# Side-chain edits in a nanobody modelled against a RelE/ParE family toxin

Target, a bacterial type II toxin-antitoxin system RelE/ParE family toxin: MDILNSVEKKLDILNSVEKLDDLKSPPGNRLEALKGNLKGFHSIRINNQWRIIFQWQNGNVSKVQIIDYHD

Starting binder, a 118-residue nanobody, numbered sequentially along the chain: QVQLVEYGGGSVQAGGYLRLSCVASGSGLIPDIYGWYRQAPGKERELVASITGDSSTNYADSVKGRFTISRDNAKNTVYLQMNSLKPEDTAVYYCAAVSLRSRSGTYWGQGTQVTVSS

The predicted pose of the binder on its target:
């Protein structure tokens, strides 16, 4: 799957879910709560190099970014 | 709405070089991730290189060490430096981009032909 198409599809998923745990499907998302200087963020996987990170508050997604986060 | 226009395509002999550019214009947000794709006749389109807003890069194995993607956010431009060109690099090259904030899907350029002759 090409990378930009993957990013587009992941953004569609982020916009559609009502609960954070819904992002555990598909399991390839590898939903993770981040720590340290990114505490308060969660991540979902684009590929072995990049993840989308975001904040989740009361059903709302904000501060969406792509980071280099090698597996 | 963002429009992408590619420049720099042309014909070169094997071993030569070309530099492509892709200029983004229009209203809205600056794209967060760009990609260069190529499509040779009879083949599926393939990702060649991609770059994020903080300049993290990814390359297809077939171009690693020969091609370099870069961006200049002040000019809303992404580049592909193509060195040590081979006939197998012959294709139409497309610029594509996604903005994380616009939610408008993937933007595509019209493509620019690159022809590498032996």
């Amino acid at each position: 799957m090409d990378i930009l198409n993957s990013v587009e599809k992941k953004l569609d998923i982020l916009n559609s879910v009502e609960k954070l745990d819904d992002l555990k499907s598909p399991p390839g998302n590898r939903l993770e709560a981040l720590k340290g200087n990114l505490k308060g963020f969660h991540s979902i996987r684009i590929n072995n190099q990049w993840r989308i990170i975001f904040q989740w508050q009361n059903g709302n997604v904000s501060k969406v970014q792509i980071i280099d986060y090698h597996d | 709405q963002v429009q992408l226009v590619e420049y720099g395509g042309g014909s070169v002999q094997a071993g030569g070089y070309l530099r492509l550019s892709c200029v983004a214009s229009g209203s809205g947000l600056i794209p967060d991730i760009y990609g260069w794709y190529r499509q040779a006749p009879g083949k599926e389109r393939e990702l060649v290189a991609s770059i994020t807003g903080d300049s993290s890069t990814n390359y297809a194995d077939s171009v690693k060490g020969r091609f370099t993607i870069s961006r200049d956010n002040a000019k809303n431009t992404v580049y592909l430096q193509m060195n040590s060109l081979k006939p197998e690099d012959t294709a139409v090259y497309y610029c594509a981009a996604v903005s994380l904030r616009s939610r408008s899907g993937t933007y595509w350029g019209q493509g620019t032909q690159v022809t590498v002759s032996s």

The site on the target combined helical residues (Ile3, Leu4, Glu8, Leu11, Asn15), strand residues (Trp50, Gln65, Ile66) and loop residues (Asp2, Gln49, Val64). The binder's framework met target residues 2 to 4, CDR1 and CDR2 converged on target Trp50 and Ile66, and CDR3 spanned helical and strand surfaces.

All structures and outcomes were computational: a prediction, not an assay, decided each result. Every mutant was made from, and compared with, the incumbent, the best binder design up to that point.

## 1. Position 33

Phenylalanine was put in place of Ile33, a CDR1 residue resting on target Leu4, Trp50 and Ile66. Judged against the incumbent, the edit conferred diminished predicted binding and was dropped. No reliable pose emerged, though the rigid ring may have fitted poorly among these side chains.

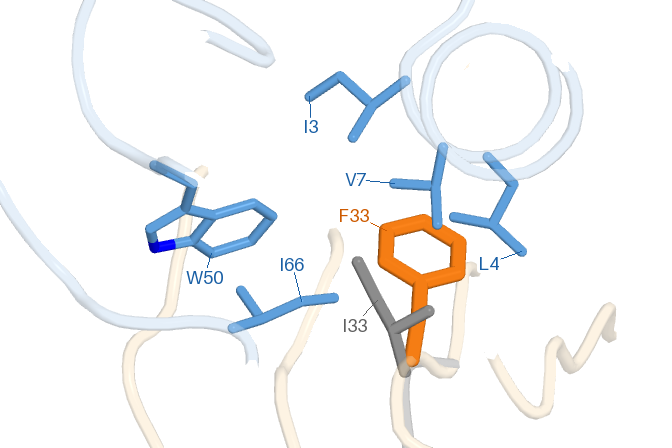
Phenylalanine (orange) in place of Ile33 (gray), overlaid on the earlier pose, with target Leu4, Trp50 and Ile66 (blue). The close-ups each come from a single predicted structure, whose polar contacts are dashed; the discussion ignores those that don't recur across predictions.

## 2. Positions 58 and 103

This mutant had aspartate in place of Asn58 (CDR2) and leucine in place of Arg103 (CDR3). The asparagine had hydrogen-bonded to target Gln49 and touched Trp50; the arginine had bonded to target Asn15. The pair likely left complex formation about unchanged and was not kept. The pose was too uncertain to explain why.

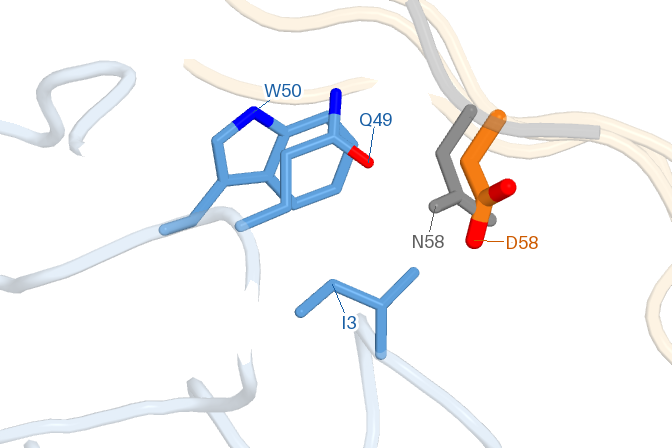
Aspartate in place of Asn58, with target Ile3, Gln49 and Trp50.

## 3. Positions 54 and 98

The edits were glycine in place of Asp54 (CDR2), which had no steady contact, and isoleucine in place of Val98 (CDR3), which lay against target Leu4. In this mutant, predicted recognition of the target was far better, and it became the incumbent.

Binder Ile98 reached target Val7 as well as Leu4, while the glycine made no lasting contact. The pose shifted: binder Arg103 gained target Leu11, and binder Asn58 left target Trp50. The extra carbon plausibly improved hydrophobic packing, but neither edit was tested alone.

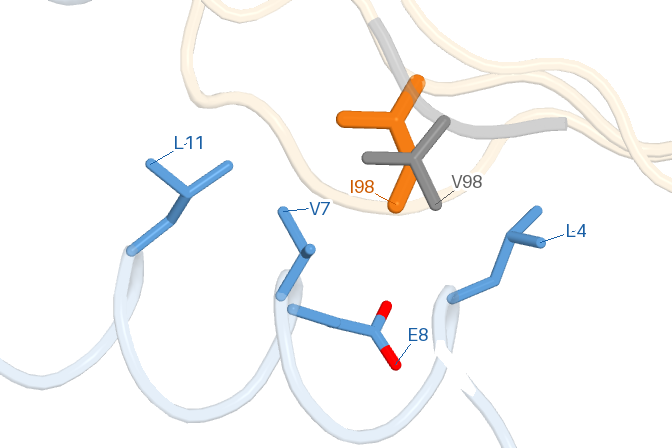
Isoleucine in place of Val98, with target Leu4, Val7, Glu8 and Leu11.

## 4. Position 103

Leucine was tried alone in place of Arg103, which now lay across target Leu11, Val61 and Val64 and hydrogen-bonded to target Asn15 and the Val61 backbone. The mutant was predicted to engage the target far less strongly than the incumbent and was discarded.

Leucine only grazed target Leu11 and Asn15, suggesting insufficient reach. That may have mattered less in mutant 2, where the replaced arginine had contacted only target Asn15.

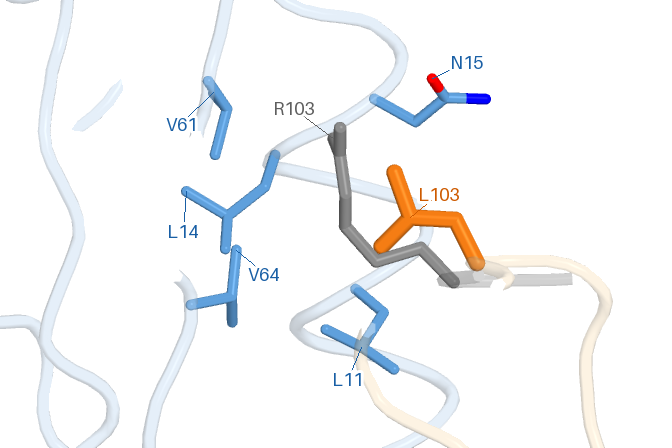
Leucine in place of Arg103, with target Leu11, Asn15, Val61 and Val64.

## 5. Position 105

Tryptophan went in place of Gly105, a CDR3 residue in faint contact with target Glu8. The prediction was a large loss in affinity, so glycine stayed. The complex could not be modelled reliably; the loop may need glycine's small size or backbone freedom.

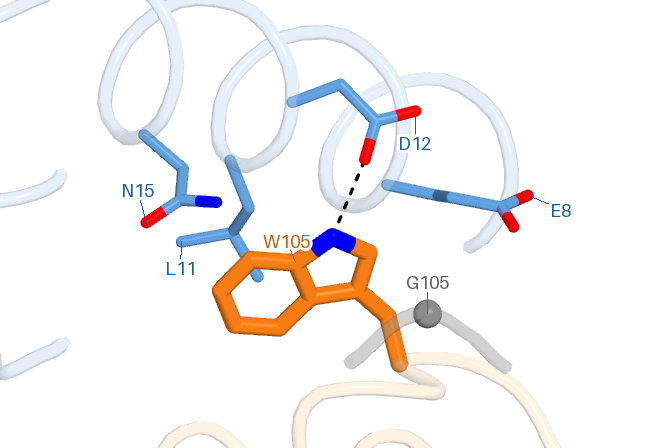
Tryptophan in place of Gly105, with target Glu8, Leu11, Asp12 and Asn15.

## 6. Position 100

Glutamine was put in place of Leu100 (CDR3), which sat against target Leu11, Val64, Gln65 and Ile66. The modelled interaction suffered severely, and the incumbent stood. No dependable pose resulted, but burying an amide in this largely nonpolar patch would probably be costly.

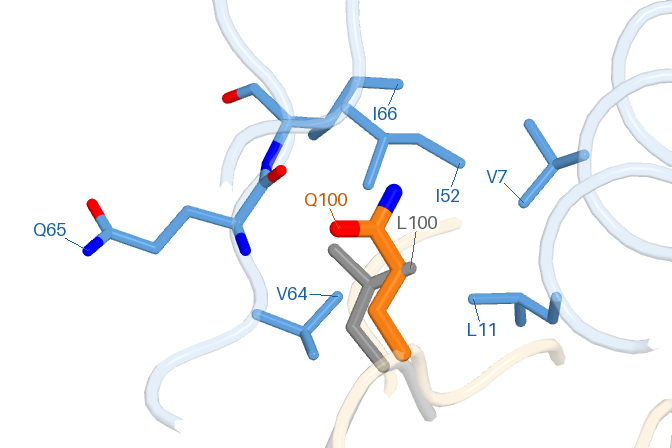
Glutamine in place of Leu100, overlaid on the earlier pose, with target Leu11, Val64 and Ile66.

## 7. Positions 56 and 103

This mutant had threonine in place of Ser56 (CDR2), which touched target Trp50, and methionine in place of Arg103, which contacted target Leu11, Asn15, Val61 and Val64. Judged against the incumbent, the pair conferred improved predicted binding, and both edits were carried forward.

Threonine stayed on target Trp50. Methionine gave up the arginine's side-chain hydrogen bonds, but kept its packing partners and backbone bond to target Asn15, and added target Leu14. A long, unbranched side chain may suit this surface even without charge, although the two edits were not separated.

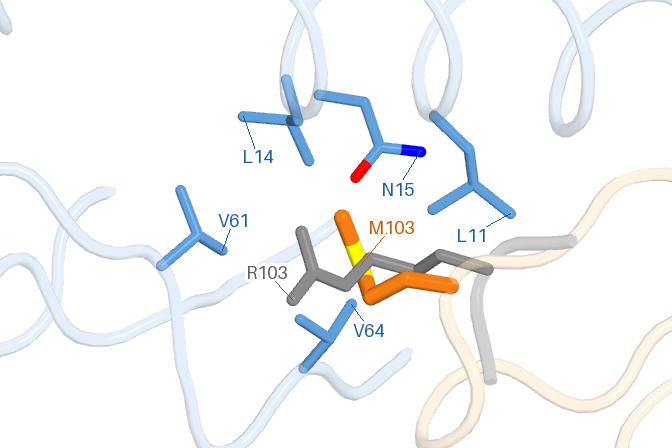
Methionine in place of Arg103, with target Leu11, Leu14, Asn15, Val61 and Val64.

## 8. Positions 34 and 50

The edits were lysine in place of Tyr34 (CDR1) and threonine in place of Ser50 (CDR2). Both old residues brushed target Leu4, and the serine also brushed target Ile3. The pair likely disfavored complex formation strongly and was dropped. Those marginal contacts and an uncertain pose left the loss unexplained.

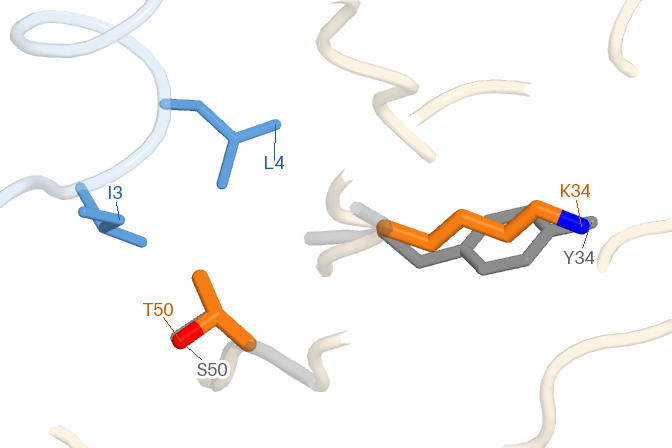
Lysine and threonine in place of Tyr34 and Ser50, overlaid on the earlier pose, with target Ile3 and Leu4.

## 9. Positions 100 and 103

Arginine went in place of Leu100 and threonine in place of Met103, changing two residues that shared target Leu11 and Val64. Predicted recognition was far poorer, and neither edit was kept. The pose was unresolved; added charge, a shorter side chain or both may have spoiled the hydrophobic packing.

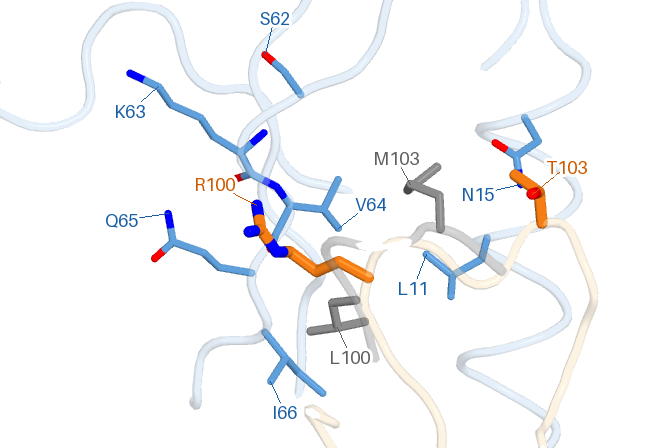
Arginine and threonine in place of Leu100 and Met103, overlaid on the earlier pose, with target Leu11, Asn15 and Val64.

## 10. Positions 35 and 100

This mutant had leucine in place of Gly35 (CDR1), which grazed target Leu4, and valine in place of Leu100, which covered target Leu11 and residues 64 to 66. It was predicted to engage far less strongly than the incumbent and was set aside.

In a different pose, the new leucine met target Ile66 and the valine retained only target Val64. Either edit could have displaced the binder.

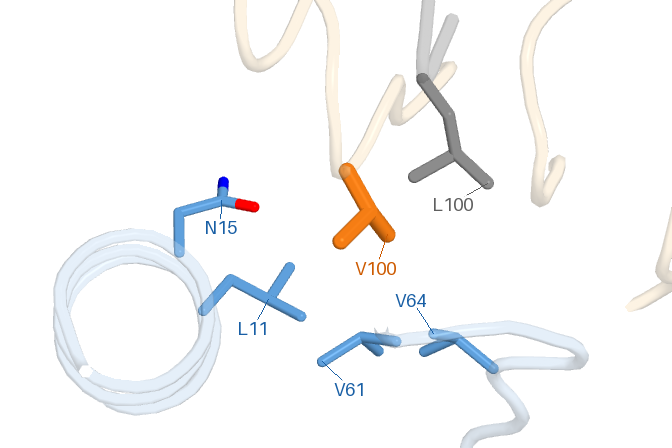
Valine in place of Leu100, with the old binder overlaid on the new pose and target Leu11 and Val64.

## 11. Position 35

Leucine was tried alone in place of Gly35, beside target Leu4. The computed result was a large loss in affinity, and glycine was retained. The pose again changed, with leucine scarcely reaching target Leu4 and Ile66. This edit alone was therefore disruptive, probably through crowding.

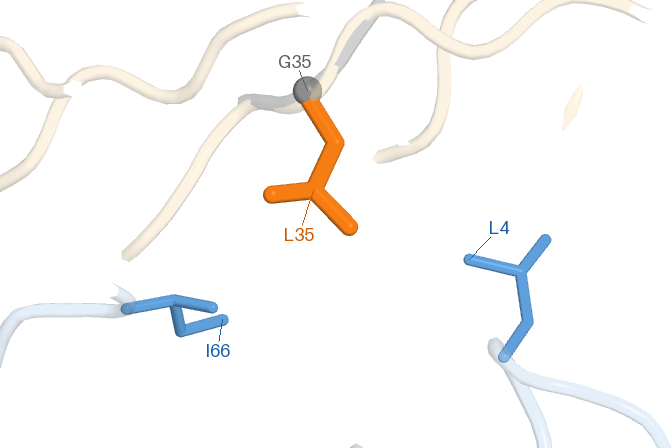
Leucine in place of Gly35, with the old binder overlaid on the new pose and target Leu4 and Ile66.

## 12. Position 96

Phenylalanine went in place of Ala96, a CDR3 residue lightly touching target Leu4. The predicted interaction suffered greatly, and the edit was rejected. The ring did press against target Leu4, but in another pose, suggesting that the incumbent's arrangement had no room for it.

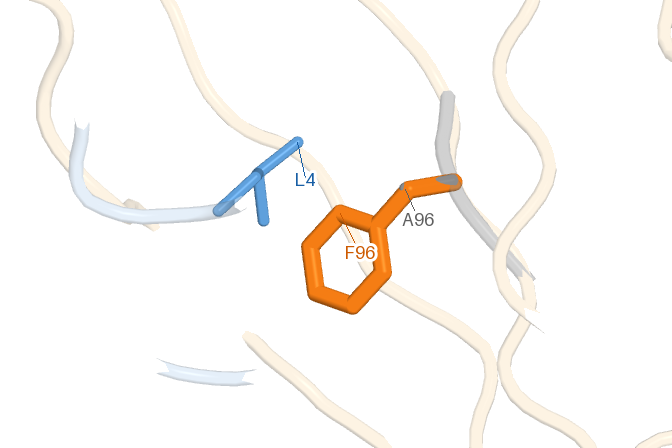
Phenylalanine in place of Ala96, with the old binder overlaid on the new pose and target Leu4.

## 13. Positions 33 and 50

The edits were phenylalanine in place of Ile33, now against target Leu4 and Val7, and methionine in place of Ser50, which skimmed target Ile3 and Leu4. Judged against the incumbent, they conferred greatly diminished predicted binding and were dropped. No trustworthy pose emerged. Excess bulk would agree with mutant 1, but the methionine's share was unknown.

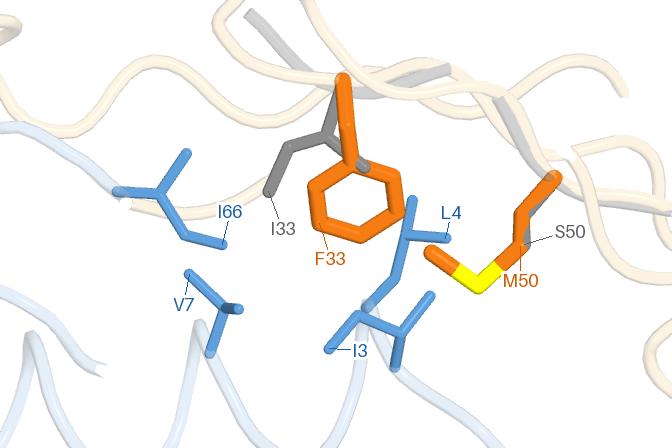
Phenylalanine and methionine in place of Ile33 and Ser50, overlaid on the earlier pose, with target Ile3, Leu4 and Val7.

## 14. Positions 33 and 106

This mutant had leucine in place of Ile33, which touched target Leu4 and Val7, and aspartate in place of Thr106 (CDR3), whose side chain and backbone hydrogen-bonded to target Glu8. The pair likely disfavored complex formation heavily and was not kept.

The binder could not be placed with confidence. Aspartate may have repelled target Glu8, and leucine's different branching may also have mattered.

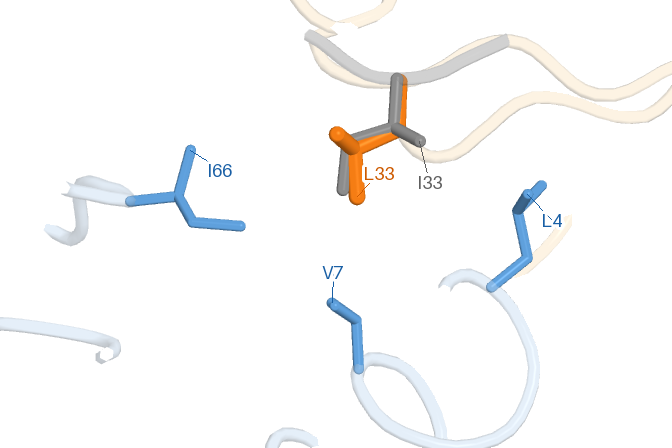
Leucine in place of Ile33, overlaid on the earlier pose, with target Leu4, Val7 and Ile66.

## 15. Position 52

Asparagine was put in place of Thr52 (CDR2), which rested on target Trp50 and Ile66. Predicted recognition was far poorer, so threonine stayed.

Asparagine kept target Trp50 but lost target Ile66, which binder Ile33 picked up. Both the asparagine and binder Thr56 hydrogen-bonded to target Asp68. The new bonds apparently did not repay the altered packing or the cost of stripping water from polar groups.

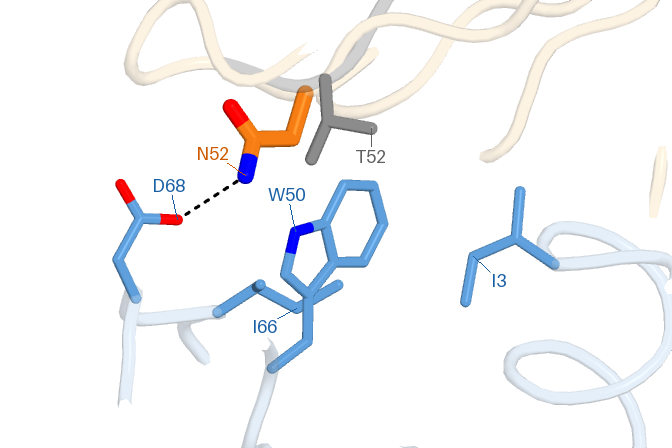
Asparagine in place of Thr52, with target Trp50, Ile66 and Asp68.

## 16. Position 106

Isoleucine went in place of Thr106, the hydrogen-bond partner of target Glu8. The mutant was predicted to engage the target more strongly than the incumbent, and replaced it.

The side-chain bond disappeared, but the backbone bond remained, and isoleucine lay against target Leu4, Asn5 and Glu8. Branched like threonine but larger and nonpolar, it probably gained more from covering the helix than the hydroxyl had provided.

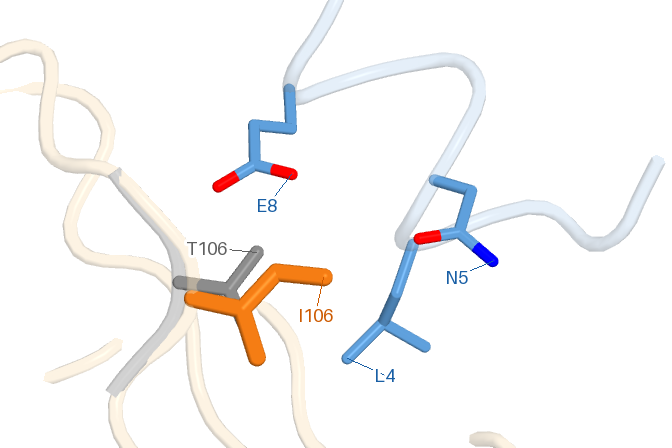
Isoleucine in place of Thr106, with target Leu4, Asn5 and Glu8.

## 17. Positions 35 and 97

The edits were isoleucine in place of Gly35 and phenylalanine in place of Ala97 (CDR3), both of which had grazed target Leu4. The prediction was a large loss in affinity, and the incumbent stood.

In an altered pose, isoleucine only brushed target Ile66 and phenylalanine found no steady partner. Crowding at binder position 35 would match mutant 11, although the ring may have contributed.

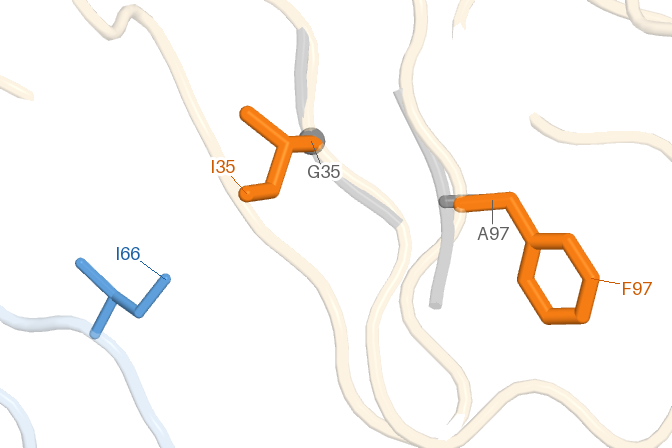
Isoleucine and phenylalanine in place of Gly35 and Ala97, with the old binder overlaid on the new pose and target Ile66.

## Final design and target preferences

The best design was mutant 16: QVQLVEYGGGSVQAGGYLRLSCVASGSGLIPDIYGWYRQAPGKERELVASITGGSTTNYADSVKGRFTISRDNAKNTVYLQMNSLKPEDTAVYYCAAISLRSMSGIYWGQGTQVTVSS

It carried Gly54, Thr56, Ile98, Met103 and Ile106. Its interface was modelled confidently, and its predicted binding was far better than the starting design's.

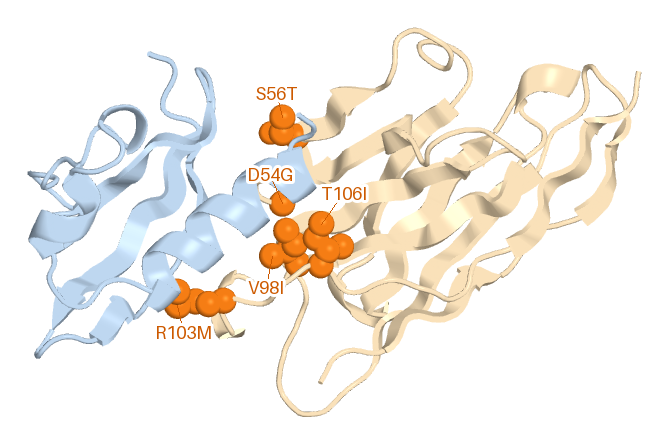
The final complex, with the target pale blue, the binder pale orange and side chains changed from the start as orange spheres.

The predictions favored closely fitted hydrophobic coverage, chiefly from CDR3. Isoleucines at binder positions 33 and 98 covered target Leu4 and Val7. Leucine at 100 and a long, flexible methionine at 103 shared target Leu11 and Val64, while isoleucine at 106 lay along the helix. Backbone hydrogen bonds held target Glu8 and Asn15, binder Tyr37 and Leu47 met target Asp2 and Leu4, and threonines at 52 and 56 met target Trp50.

The predictions disfavored bulk at binder Gly35, Ala96 and Gly105, an aromatic ring at 33, a polar residue at 100, and leucine at 103 once that position reached target Val61 and Val64. At positions 52 and 106, they favored nonpolar packing over additional side-chain hydrogen bonds.